The binder covered a surface of helix, strand and loop on a WYL domain-containing protein from Desmospora, where charged and polar side chains lay among aromatic and aliphatic ones.

Target sequence: MIDETLRQAIRQEVPVQMIYLDQKGCITQRWVRVQSISRADILVYCLHKRAYRRFKRERVLAAALEDWSFSRCGMTGSTGMIGVD

Starting antibody Fv: VH: EVQLQESGPSLVKPSQTLSLTCSVTGDSVSRRRWSWIRKFPGNKLEYMGYIHSDGRTFYHPSLKSRISITRDTSKNQYYLQLNSVTTEDTATYYCARSASSYWGQGTSVTVSS VL: DIVLTQSPATLSVTPGDSVSLSCRASQSVSVLLHWYQQKSHESPRLLIKYAYERASGIPSRFSGSGSGTDFTLSINSVETEDFGMYFCQQVIKGNRTFGGGTKLEIK

This is the structural model for those sequences.
């Protein structure tokens, strides 16, 4: 799933939100344009830092083409605002 | 060079379906994201939705019950279908490729009796 | 939904003036904000992508800055072809909302 999302970001020429585990064990997130995917690494352009970076594929925890926070607004099973019956 | 061209009717009656075609040259509709955007009288722009390279779609929430974006890869075209139109759907309609650096010239659509 | 508020609504200037157009987002969009120009009877033209990156073929007198919620489009030494509408667009959420626009007109 992560690899397919990274490949879709390349094909669609859109940035991806990447969640990464650094060597110190901190979870980080960033918007990147994916340049290439190799066996061990991915080469990206970090939009906020305006710089190319290499990240280890094994440390990429998640990737999404849309912002993560919109899924939490999707309490779609919560009909409390609509289905008060 | 990438070019997009909208085509379709300029006049549609209320309650009917608006159908527009975007013809693409210089790129493949099986790649990128392909969007529909409209401009209302008064210079208000609305992003209507897009189709992914894998065929999945996203629709603006206000339109999701009435909108459909599809494609035909053999003709290198993608389409907008907007059901149950009202006079509020009167606008200039644009097709555009992702990053919105390539736009069609726009097609004016009036919804009127 | 993310609301983009552009100010001023209208900006009247003389060619040669330098101007700044504001776009404020109701919540953070990181750097995922685009700027467009639209002249009468033309399609929108992408000027700046991702807050700061000038699109291909855009003159260097156009520049963008900002991140998070506050963004600025700057035009250094306005030329006569620059008059028209300017829109910002957030591209962090799939609904990709536009701002209401700023009209740049000749004084």
């Amino acid at each position: 799933m992560i690899d397919e999302t990274l490949r879709q970001a390349i094909r669609q020429e859109v940035p991806v939100q990447m969640i990464y585990l650094d060597q110190k064990g901190c979870i980080t997130q960033r918007w990147v344009r994916v340049q290439s995917i190799s066996r061990a690494d991915i080469l990206v352009y970090c939009l906020h830092k305006r710089a190319y970076r290499r990240f280890k594929r094994e440390r990429v925890l998640a990737a999404a083409l849309e912002d993560w926070s919109f899924s939490r607004c999707g309490m779609t099973g919560s009909t409390g605002m609509i289905g008060v019956d | 060079e990438v070019q997009l061209q909208e085509s379709g009717p300029s006049l549609v009656k209320p309650s009917q379906t608006l159908s527009l075609t975007c013809s693409v040259t210089g790129d493949s509709v099986s790649r990128r994201r392909w969007s529909w955007i409209r401009k209302f009288p008064g210079n208000k722009l609305e992003y209507m939705g897009y189709i992914h390279s894998d065929g999945r779609t996203f629709y603006h929430p206000s339109l999701k019950s009435r909108i459909s974006i599809t494609r035909d890869t053999s003709k290198n075209q993608y389409y907008l279908q907007l059901n149950s139109v009202t006079t509020e759907d009167t606008a200039t309609y644009y097709c555009a490729r992702s990053a919105s650096s390539y736009w069609g010239q726009g097609t004016s659509v009036t919804v009127s009796s | 939904d993310i609301v983009l508020t552009q100010s001023p609504a209208t900006l009247s200037v003389t060619p040669g003036d330098s101007v700044s157009l504001s776009c404020r987002a109701s919540q953070s969009v990181s750097v995922l904000l685009h700027w467009y120009q639209q002249k009468s009877h033309e399609s929108p033209r992408l000027l700046i992508k991702y807050a700061y990156e000038r699109a291909s073929g855009i003159p260097s007198r156009f520049s963008g800055s900002g991140s998070g919620t506050d963004f600025t489009l700057s035009i250094n030494s306005v030329e006569t072809e620059d008059f028209g509408m300017y829109f910002c667009q957030q591209v962090i959420k799939g609904n990709r909302t536009f701002g209401g626009g700023t009209k740049l007109e000749i004084k």

Structures and outcomes alike were computed, and none was measured. Numbering runs sequentially along each chain, without an antibody scheme. Binder residues are marked heavy-chain or light-chain, and unmarked residues are the target's. Each step was made on the reference, the best design up to that point, and compared with it.

The first step was heavy-chain R33M in CDR-H1. The arginine had hydrogen-bonded to Q12, rested against V14 and formed a salt bridge with E66. Predicted binding after the replacement was stronger, and the variant became the reference. Methionine lay against Q12 and V14, while heavy-chain H52 gained contact with L65 and the backbone of heavy-chain S53 bonded to Q12. A neutral side chain may have let its neighbours settle better, outweighing the lost salt bridge.

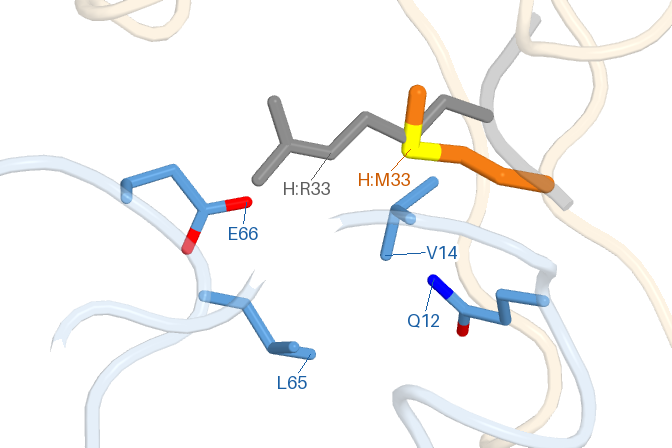
Heavy-chain R33M with Q12, V14, L65 and E66, showing the old side chain in gray, the new one in orange and target residues in blue. Dashes in these pictures mark polar contacts in a single prediction; a bond that most other predictions lack is treated as absent in the text.

Step two combined light-chain S30D in CDR-L1 and K93T in CDR-L3. The serine had grazed W31 and H48, and the lysine had formed a salt bridge with D67. Predicted affinity increased, and both replacements were carried forward. The aspartate met W31 and hydrogen-bonded to H48, while the threonine lay against F70. These contacts apparently more than repaid the lost charge pair, though neither replacement could be credited alone.

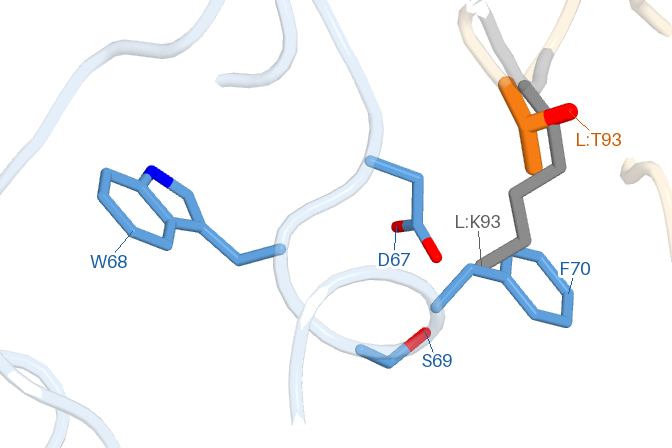
Light-chain K93T with D67, W68, S69 and F70.

Step three paired heavy-chain H52G and S53N in CDR-H2. The histidine had hydrogen-bonded to Q12 and E66 and touched L65, while the serine had bonded to Q12 through both backbone and side chain. The prediction was that the pair reduced binding, so it was dropped. Glycine hardly reached Q12, and asparagine touched R11 and Q12 but kept only the backbone bond. The lost side-chain hydrogen bonds probably outweighed small gains elsewhere.

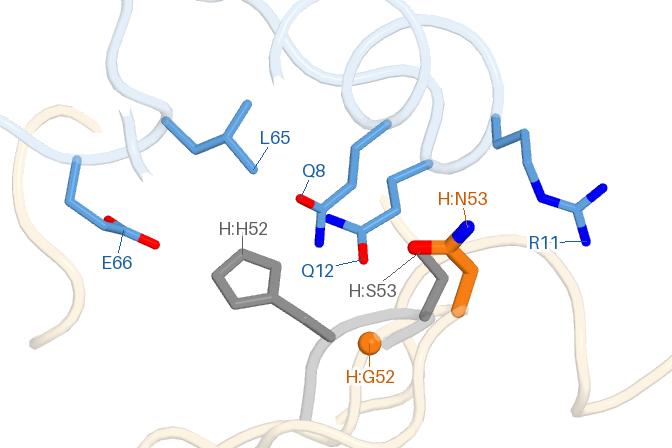
Heavy-chain H52G and S53N with Q8, R11, Q12, L65 and E66.

Next came light-chain G94H, where the CDR-L3 glycine had only brushed E66. Modelled binding was far weaker, and the reference stood. The histidine pressed against E66, and heavy-chain H52 lost contact with L65. There was probably little room for a ring beside this target loop.

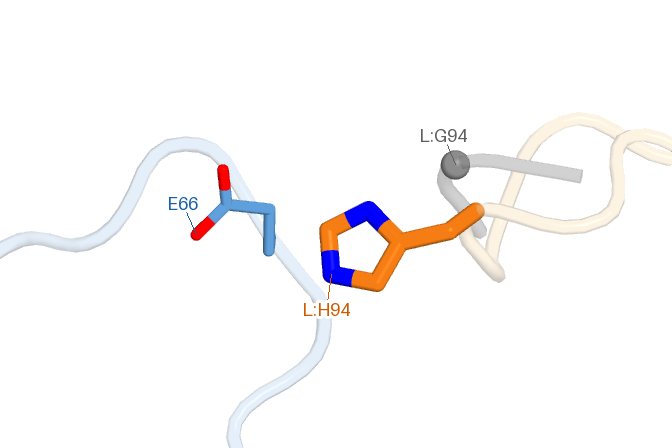
Light-chain G94H with E66.

Light-chain Y52R replaced a CDR-L2 tyrosine that had lain against L47 and R50 and hydrogen-bonded to the L47 backbone. Computed affinity decreased, and the tyrosine stayed. In a shifted pose, the arginine bonded to the backbones of L47 and H48 but brought its positive charge close to R50. Repulsion and the loss of ring packing on L47 were the likely costs.

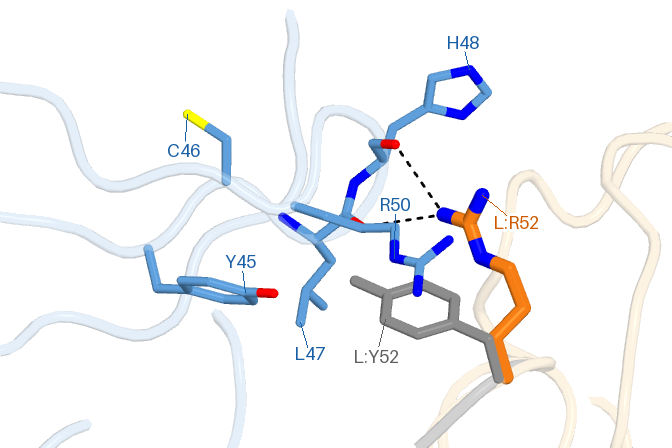
Light-chain Y52R with Y45, C46, L47, H48 and R50.

Step six was light-chain S28D, at a CDR-L1 serine with no consistent target contact. The replacement was predicted to do little to binding and was not kept. The aspartate found no partner either, so its charge presumably lay too far away to matter.

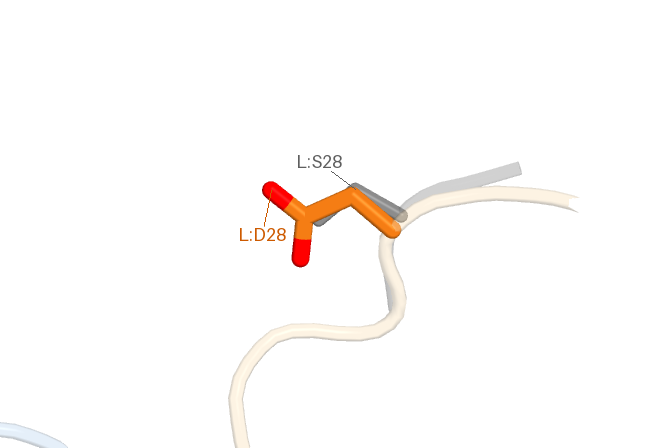
Light-chain S28D, with no target residue near enough to draw.

Light-chain L32K replaced a CDR-L1 leucine that had rested on W31. Predicted binding was much weaker, and the leucine stayed. The lysine still touched W31 and formed a salt bridge with E66, but the pose moved. Heavy-chain H52 lost its hold on L65 and E66, and heavy-chain R32 lost its bond to the R11 backbone. The new charge pair seemed to come at the expense of the established arrangement.

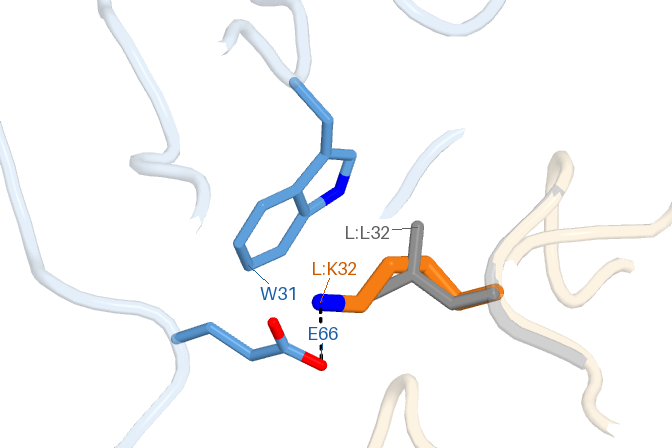
Light-chain L32K with W31 and E66, the old binder laid onto the new pose.

Step eight tried light-chain S28H at the serine that had made no lasting contact. Modelled affinity roughly matched that of the reference, which was retained. Histidine stayed clear of the target as aspartate had, suggesting that this position lay outside the interface.

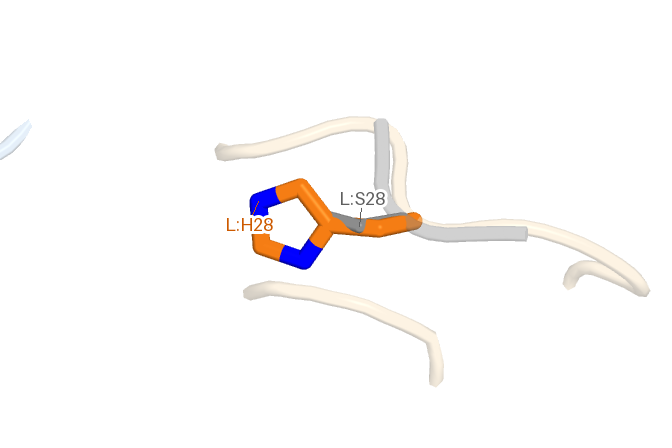
Light-chain S28H, with no target residue within drawing range.

Heavy-chain M33N replaced the methionine, which by then touched Q12 and V14 only lightly. The prediction was a large reduction in binding, and the variant was set aside. Asparagine hydrogen-bonded to Q12 in an altered pose, where light-chain R96 formed salt bridges with E66 and D67. However, heavy-chain R32, Y50 and H52 lost their respective links to E13, E66 and Q12. Methionine's value may have lain in supporting the pose more than in its own contacts.

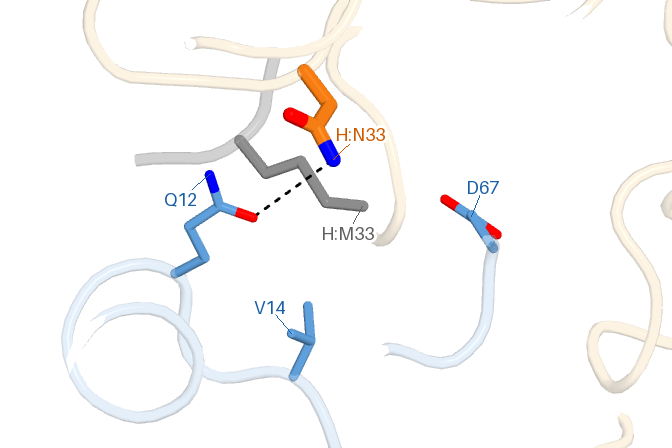
Heavy-chain M33N with Q12, V14 and D67.

Step ten combined light-chain Y52D and I92W. The tyrosine had touched R50 and L47, bonding to the latter's backbone. The CDR-L3 isoleucine had lain against W31 and D67, with a backbone-to-backbone hydrogen bond to D67. Computed binding was far weaker, and neither replacement was kept. The variant could not be placed reliably on the target, so its contacts were unknown. Losing the tyrosine ring or crowding W31 with tryptophan could each have contributed.

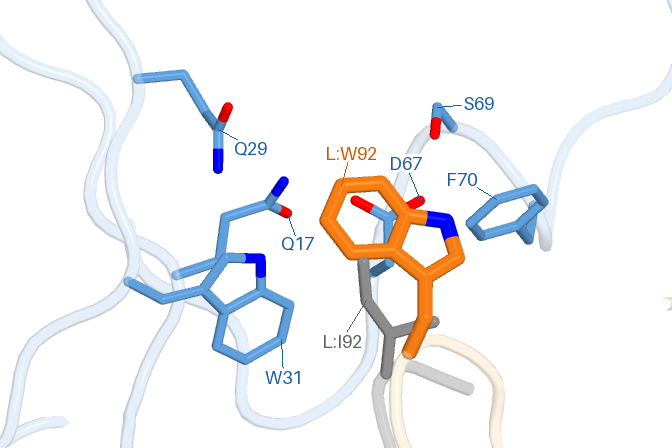
Light-chain I92W with Q17, Q29, W31, D67, S69 and F70, the variant laid onto the earlier design's pose.

Light-chain V91S changed a CDR-L3 valine that had no regular contact with the target. Predicted affinity increased, and this variant became the reference. The serine made no steady contact either, and light-chain D30 lost its hydrogen bond to H48. The contacts did not explain the gain.

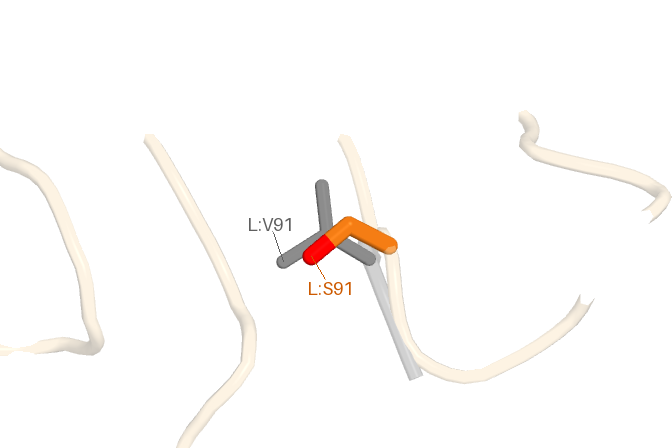
Light-chain V91S, with no target residue close enough to show.

Step twelve paired light-chain D30N and L32F, both at residues that had rested against W31. The pair was predicted to reduce binding sharply and was dropped. Asparagine only skimmed H48, while phenylalanine reached P15, W31 and L47. Light-chain Y52 lost its packing against L47, and light-chain I92 lost both its W31 contact and its backbone bond to D67. The larger ring may have displaced its neighbours, although its effect was not separated from the asparagine's.

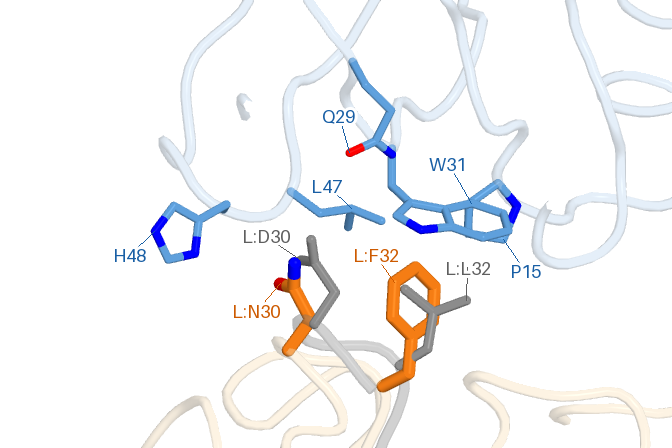
Light-chain D30N and L32F with P15, Q29, W31, L47 and H48.

Heavy-chain M33K replaced the methionine that lay loosely beside Q12 and V14. Modelled binding was far weaker, and the reference was unchanged. The lysine formed a salt bridge with D67 as the binder shifted, and the hydrogen bonds from heavy-chain R32, Y50 and H52 to the R11 backbone, E66 and Q12 were lost. As with asparagine, a polar side chain here appeared to favor a poorer pose.

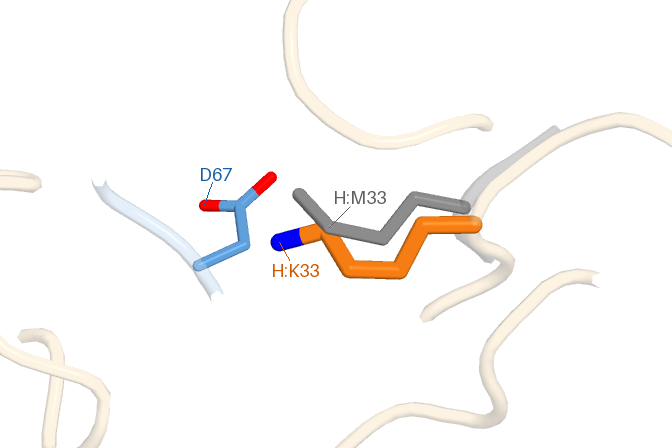
Heavy-chain M33K with D67, the old binder laid onto the new pose.

Heavy-chain Y50F removed the hydroxyl from a CDR-H2 tyrosine that had touched E66 and hydrogen-bonded to it. Computed affinity fell steeply, and the tyrosine stayed. The phenylalanine lay against D67 instead, and heavy-chain R97 lost its salt bridge with E13. With so little else changed, the hydroxyl's bond to E66 was probably an important anchor.

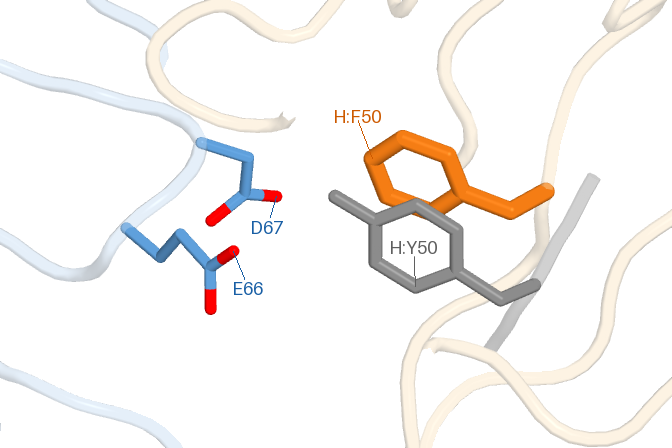
Heavy-chain Y50F with E66 and D67.

Heavy-chain M33R put the starting arginine back in place of the methionine and its light contacts with Q12 and V14. The reversal was predicted to reduce binding and was not kept. Arginine lay against both residues without recovering its original hydrogen bond or salt bridge. Methionine thus outperformed arginine, lysine and asparagine, consistent with a preference for a nonpolar side chain beside V14.

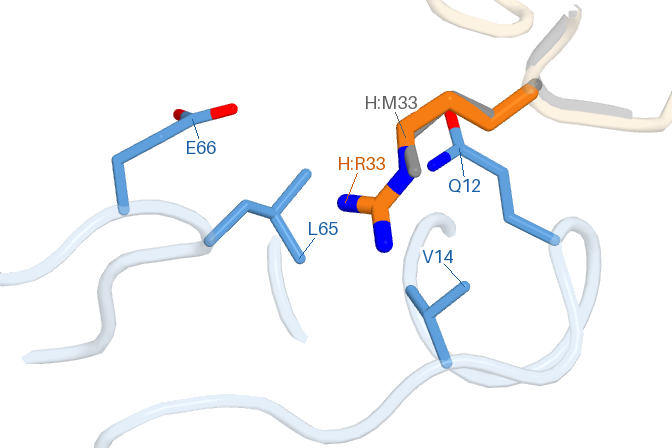
Heavy-chain M33R with Q12, V14, L65 and E66.

The best design was the reference from step eleven, carrying heavy-chain R33M and light-chain S30D, V91S and K93T. It was predicted to bind far better than the start, with a confidently modelled interface.

Final sequence: VH: EVQLQESGPSLVKPSQTLSLTCSVTGDSVSRRMWSWIRKFPGNKLEYMGYIHSDGRTFYHPSLKSRISITRDTSKNQYYLQLNSVTTEDTATYYCARSASSYWGQGTSVTVSS VL: DIVLTQSPATLSVTPGDSVSLSCRASQSVDVLLHWYQQKSHESPRLLIKYAYERASGIPSRFSGSGSGTDFTLSINSVETEDFGMYFCQQSITGNRTFGGGTKLEIK

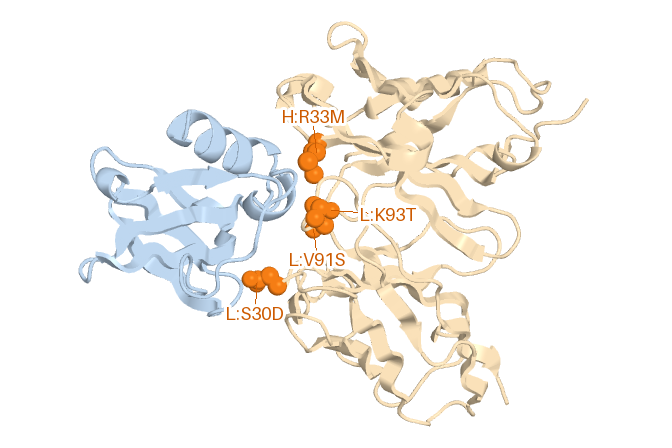
The final complex, with the target in pale blue, the binder in pale orange and side chains that differ from the start as orange spheres.

Against this target, the predictions favored hydrogen-bonding side chains around Q12 and E66: tyrosine at heavy-chain position 50, and histidine and serine together at 52 and 53. Methionine suited neighbouring heavy-chain position 33. Heavy-chain R32 and R97 paired with E13, and light-chain E53 with R33, though none of these was varied.

On the light-chain side, the predictions favored aliphatic L32 and I92 against W31, the Y52 ring against L47 and R50, and glycine at 94. Light-chain D30 and T93 helped as a pair, ending beside W31 and F70. Serine was preferred at light-chain 91 for unclear reasons, while light-chain 28 mattered little. The models argued against positive charge near R50, added bulk beside E66 and possibly W31, and new salt bridges to E66 or D67 that came at the cost of the existing hydrogen bonds.